# A nanobody against a DUF6508 protein from Nitriliruptor

The target was a DUF6508 domain-containing protein from Nitriliruptor, possibly one domain of a longer chain. The site was a mostly helical surface with adjoining loops, and the binder was a 122-residue nanobody. All structures and outcomes here are a model's predictions, plausible but untested by experiment.

Target sequence: MSETIAGNTGYLGYTGGWAPVCALIEPLERDEPDAIQRLLREAHRSGLVTSFDWPTWMTGRGRELSGHPEQIAGATLEECRRLLVAHVRRDRFVTGHLRAMIDGGEVPTILRRAAELTGNA

Starting nanobody: QVQLVESGGGSAQPGGSLRLSCAVSGSIFGLLAMGWFRQAPGKQRELVARIEVAFGTTNYADSVKGRFTISRDNGWNTVYLQSNSLKPEDSAVYYCNVKGESEDDWDEYNYWGQGTQVTVSS

Here is the predicted structure of the unmutated complex.
């Protein structure tokens, strides 16, 4: 029974969970007003957005995942977190990035994989 | 701690080429981008070329597209600007720029080289 918690606690000690973030998949895909702002708020509140060297990570494993939905479908929960963080952080650097990654399907793909892994599908 | 050293500047004739190099020493957490800016006397510093670390995206000023190429080594320790078909209008001090993200508070910061002069005779 507590085995489900192991999948959900894979945030390496971060607070919160994936549930509020994964609930935003359809609002994001429908381009609901403020859906991106809600994503950012929930991802920060859930403890998913933490500092790491995401630009370097994107030159390696992140590059194998980004743009390759079949690879994201096999990603670990931590890989989903890292890829989401890379897109969230890049959006501060490049205006419109997060919108583009939602419109292109990558953010929803990440969130669907995370939902699968955490039982929020 | 982080130091940027430009080289490869100098004089060229119109239509000539120069290759600028920028060696980056020290550790940079969250390296976002490397690039080149230039400033001619009496003008504002302007972007010439930039390459993003994470996604490999390049950006060029319209005035240099097709003539200048930005590149880097595999380790991101050196960024290059291959400057072909040089024009007198390209004469400027060229500055290497490195943009990073702060480890502690996610703020963006810039490191700048001291600049290297490029002079294209008329």

Numbering runs sequentially along each chain, without an antibody scheme. Substitutions were always in the binder. Each mutant was made from and compared with the reference, the best design up to that point.

## 1. G56Q+E103D

Predicted affinity was essentially unchanged, and the reference stayed. In CDR2, glutamine only grazed target R63, as glycine had. In CDR3, D103 kept the hydrogen bond to target S51, a backbone contact that needed no particular side-chain length.

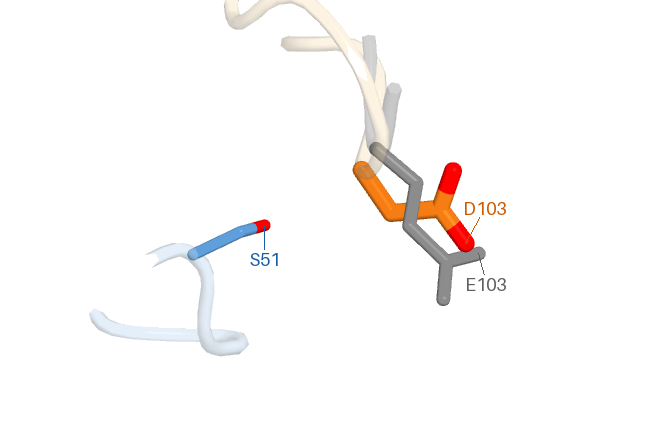
E103D near target S51, with the old side chain gray, the new one orange and target residues blue. These views use one predicted model apiece and draw its polar contacts as dashes; the description keeps to bonds found in a majority of the models.

## 2. F29W+F55E+E101G

Predicted affinity fell sharply, and the mutant could not be placed reliably. In the reference, F29 lay against target F52 and D53, and F55 against target M58, H87 and R90. Binder E101 hydrogen-bonded to target W54 and formed a salt bridge with R89. Losing both the ring at 55 and the carboxylate at 101 was a plausible cause.

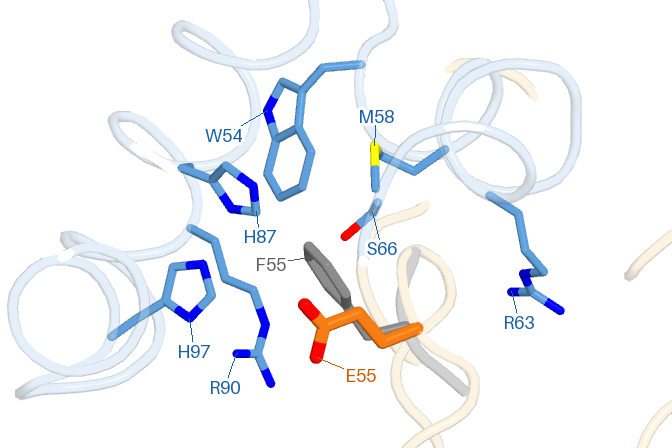
F55E laid onto the reference pose, near target M58, H87 and R90.

## 3. F29W+F55H+E103D

This mutant ranked far worse, with no dependable binding mode. Since mutant 1 had tolerated E103D, suspicion fell on the aromatic swaps. Histidine, smaller and more polar than phenylalanine, may have suited target M58 poorly, but its effect could not be separated from F29W.

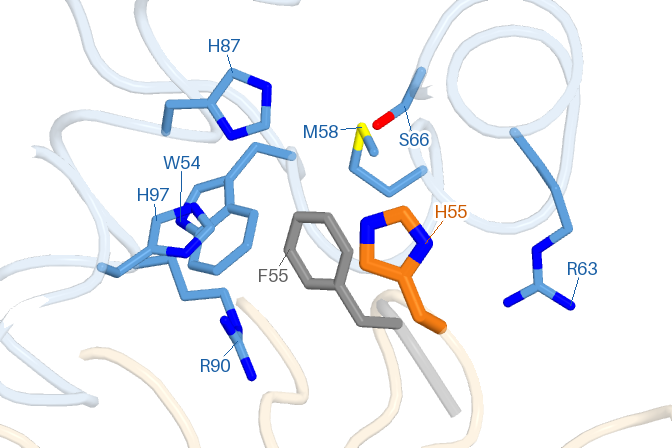
F55H laid onto the reference pose, near target M58, H87 and R90.

## 4. A54P+G56D+W106L

The calculation strongly disfavored this set and settled on no clear pose. Binder A54 had nestled against target W54, P55 and M58, with a backbone hydrogen bond to R63, and proline may have distorted that turn. Leucine also replaced a tryptophan that had reached target T50, S51, V85 and R89. No single substitution could be blamed.

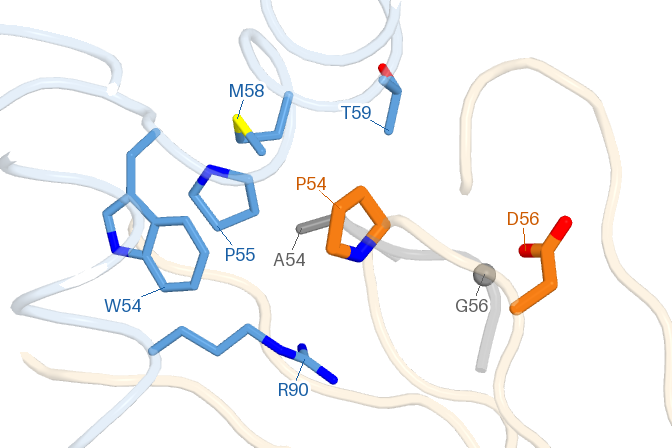
A54P and G56D with target W54, P55, M58, T59 and R90.

## 5. V53D+E108D

Predicted affinity dropped steeply, leaving the placement uncertain. Binder V53 had rested on target P55, whereas E108 had only brushed target R92 and F93. Putting a charge against the nonpolar proline ring seemed the likelier problem.

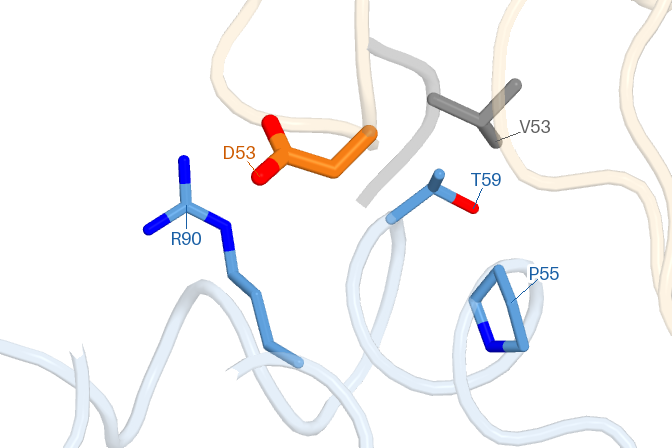
V53D laid onto the reference pose, near target P55, T59 and R90.

## 6. G30N+L32I+F55M

The mutant ranked worse. Binder N30 traded glycine's backbone bond to target D53 for a bond to the F52 backbone and contact with P55. I32 still met target W54 and F93. Binder M55 kept target R90 but lost M58 and H87, suggesting that a flexible chain filled this space less well than a ring.

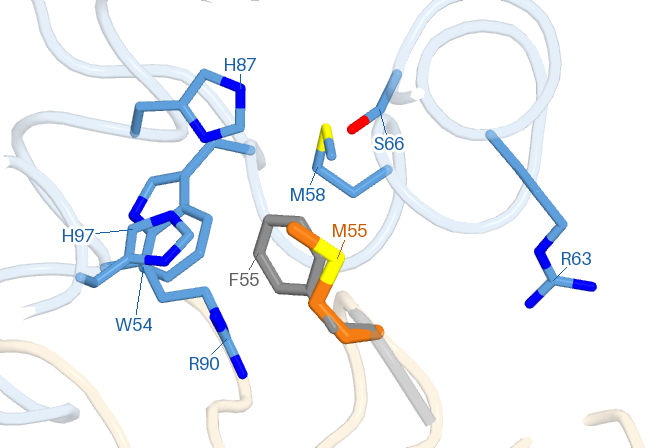
F55M among target M58, H87 and R90.

## 7. F55Y+E108I

Predicted affinity rose, and this mutant became the reference. Binder Y55 retained target M58 and R90, though not H87. I108 packed against target F93, which glutamate had hardly reached, and binder A33 also met that ring. Added hydrophobic contact may have outweighed the loss of binder G30's bond to target D53.

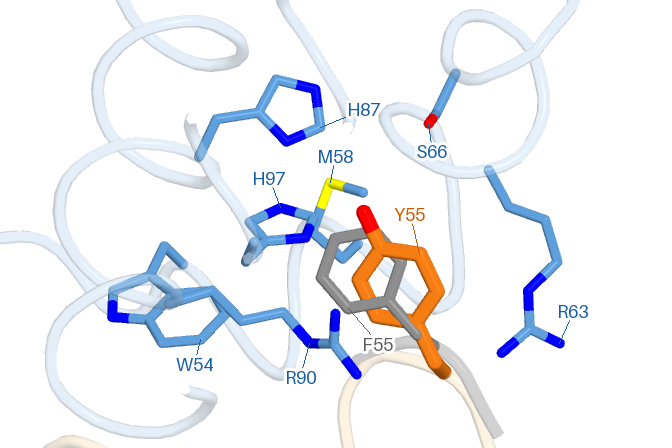
F55Y among target M58, H87 and R90.

## 8. Y55F+G100K+W106G

The calculation favored all three together, and they were carried forward. Binder F55 contacted target M58 and R90 as tyrosine had, while position 100 still had no stable partner. G106 gave up tryptophan's packing against target R92 but kept the backbone bond, so the large ring appeared dispensable here. Binder G30 regained its bond to target D53, and E101 gained packing against target W54.

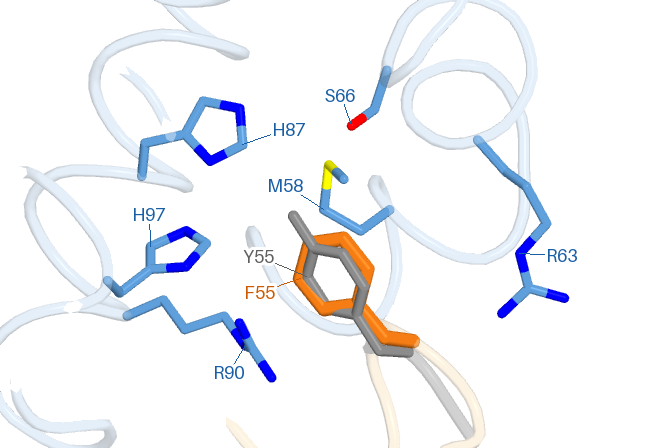
Y55F beside target M58, H87 and R90.

## 9. E52M+V53Y

Predicted affinity fell. Binder M52 still touched target F93 but lost the packing and salt bridge with R90. Y53 extended from target P55 to T56 and T59, hydrogen-bonding to T56, yet binder A54 came away from target W54, P55 and M58. The new contacts apparently did not repay those losses.

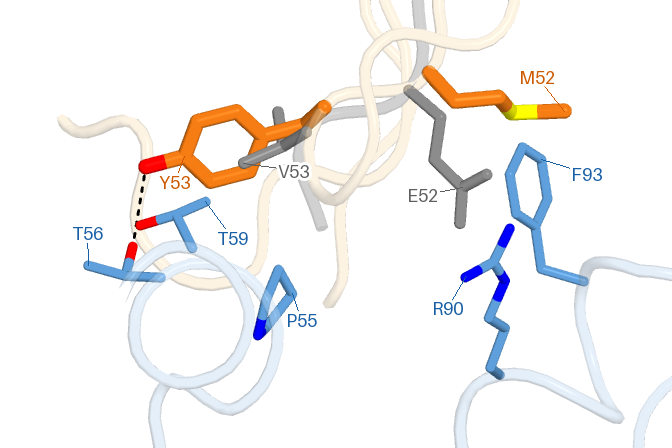
V53Y and E52M with target P55, T56, T59, R90 and F93.

## 10. F29L+E103D

This pair ranked far worse. In CDR1, L29 kept target D53 but lost F52, and binder E101 stopped packing against target W54. D103 gained hydrogen bonds to target S51. Given the earlier tolerance of E103D, the missing aromatic contact at 29 was the more probable cause.

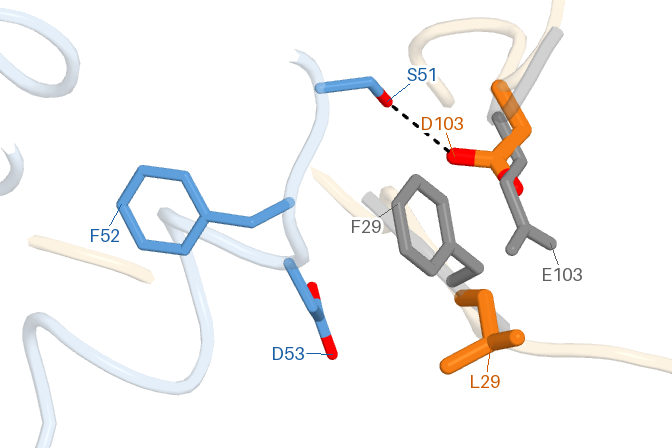
F29L and E103D near target S51, F52 and D53.

## 11. F29W+G56F

The ranking hardly moved, and the reference was retained. Binder W29 preserved contact with target F52 and D53, supporting a preference for an aromatic residue and making F29W a less likely culprit in mutants 2 and 3. Binder F56 added packing against target T59 and R63 without evident benefit.

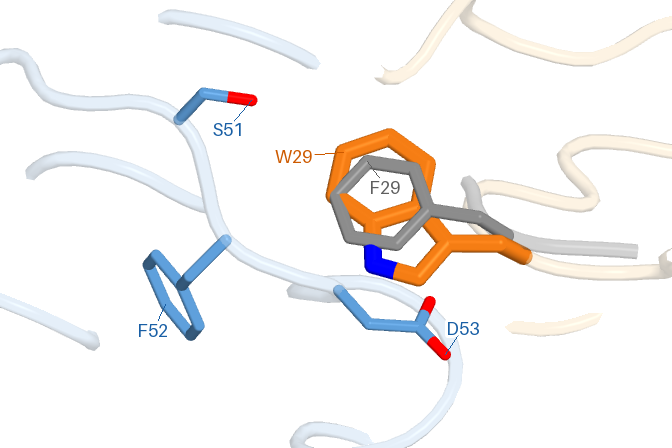
F29W beside target S51, F52 and D53.

## 12. L31I+K99M+E103R

This mutant ranked better and became the reference. Binder I31 remained marginal to target D53 and P55, as R103 did to S51, while E101 lost its packing against target W54. M99 met target F93 as lysine had. An uncharged chain may have suited that ring better, but the contacts did not explain the gain.

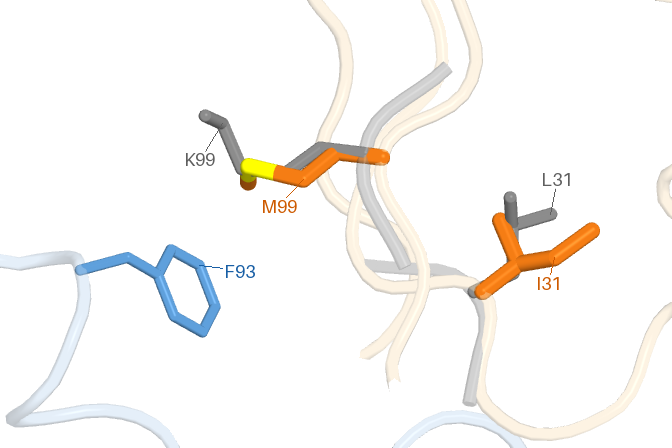
K99M and L31I, with target F93.

## 13. G56T+G106N

The calculation disfavored this pair. Binder T56 only skimmed target R63. N106 kept the backbone bond to target R92 and added a hydrogen bond to R89, while binder E101 lost packing against R89. The asparagine may have competed with E101 for that arginine.

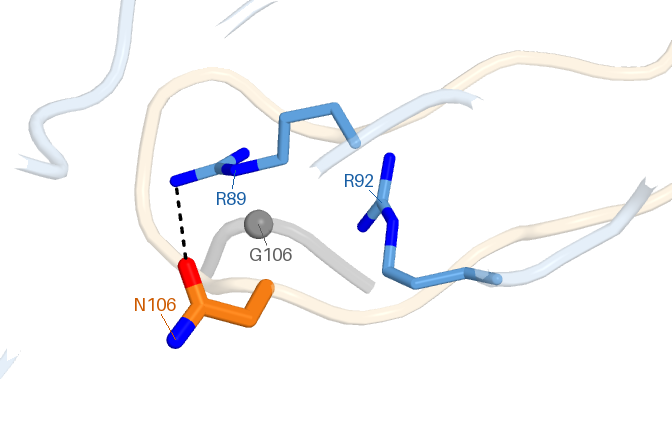
G106N near target R89 and R92.

## 14. M34L+A54G+I108E

Predicted affinity declined. Binder position 34 stayed clear of the target. G54 lost alanine's close fit against target W54, P55 and M58 and its backbone bond to R63. E108 kept target F93 but no longer packed against R92, whose salt bridge passed from binder E101 to D107. Binder F55 gained target W54 and H97, but the reduced nonpolar contact at 54 and 108 probably mattered more.

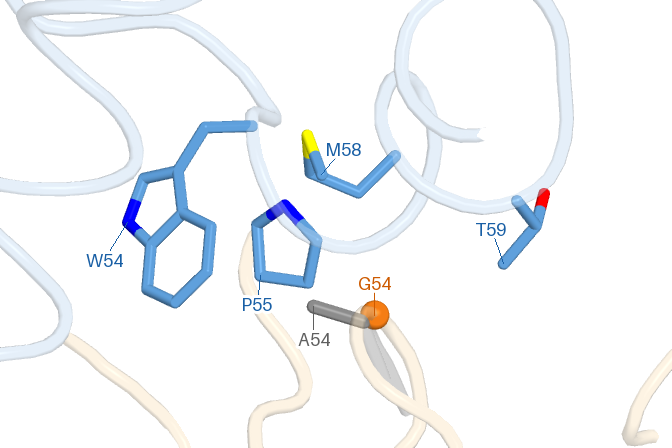
A54G near target W54, P55, M58 and T59.

## 15. I28L+A33L

The calculation favored these CDR1 substitutions, making this mutant the reference. L28 came just within reach of target D53. L33 packed against target F93, where alanine had made no steady contact in the preceding reference. That hydrophobic fit plausibly drove the gain, although binder I108 left F93 and E101 lost packing against target R89.

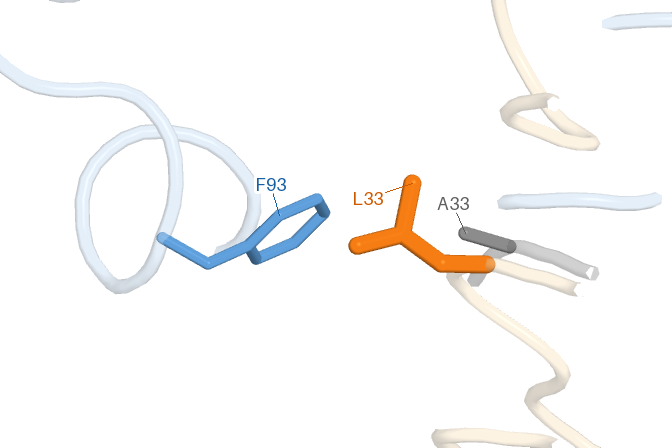
A33L beside target F93.

## 16. E52D+S102Y

The mutant ranked worse and was dropped. Binder D52 kept the salt bridge with target R90 but lost the packing, suggesting that glutamate's length mattered alongside its charge. Y102, like serine, made little contact with target S51.

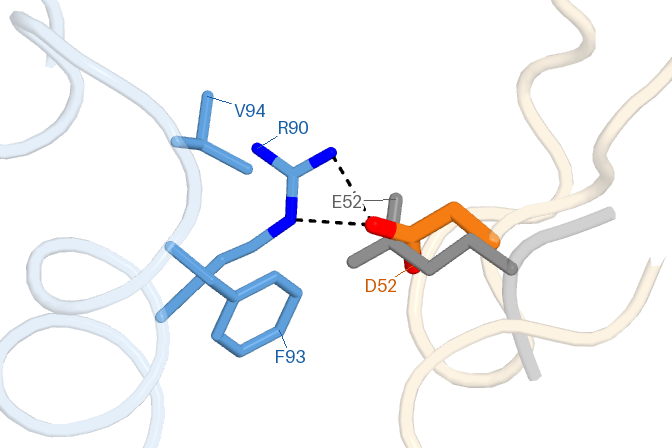
E52D near target R90, F93 and V94.

## The final design and what the target wants

Mutant 15 was the best overall, ranking far above the start with a confidently predicted interface. It carried I28L+L31I+A33L+K99M+G100K+E103R+W106G+E108I.

Final nanobody: QVQLVESGGGSAQPGGSLRLSCAVSGSLFGILLMGWFRQAPGKQRELVARIEVAFGTTNYADSVKGRFTISRDNGWNTVYLQSNSLKPEDSAVYYCNVMKESRDDGDIYNYWGQGTQVTVSS

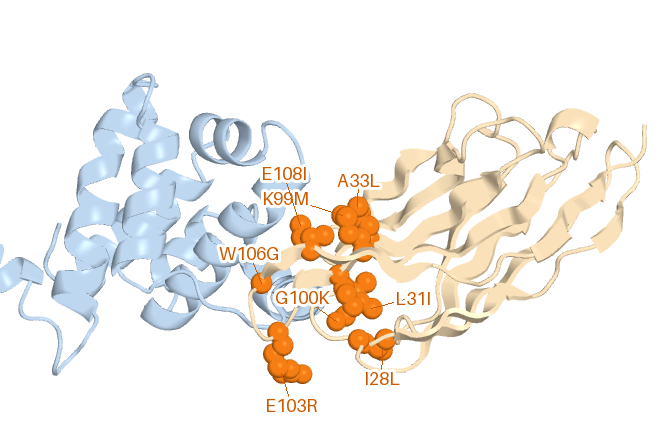
The final complex, with the target pale blue, the binder pale orange and side chains that differ from the start as orange spheres.

The predictions favored nonpolar packing combined with well-placed acids, though substitutions came in groups and individual roles remained inferences. In CDR1, they favored an aromatic residue at 29 against target F52, G30 bonding to target D53, and leucines at 32 and 33 covering target W54 and F93. In CDR2, they favored compact V53 and A54 around target P55, with phenylalanine or tyrosine at 55 against target M58 and R90.

Binder E52 paired with target R90, while E101 engaged target W54, R89 and R92. Glycine sufficed for the backbone bond from binder 106 to target R92, with I108 packing alongside.

The mutants disfavored by the calculation suggested avoiding leucine at binder 29, shortening or neutralizing E52, charge or bulk at 53, glycine or proline at 54, glutamate, histidine or methionine at 55, and loss of the acid at 101. Extra contacts from binder 53, 56 and 106 brought no predicted gain in the combinations tried.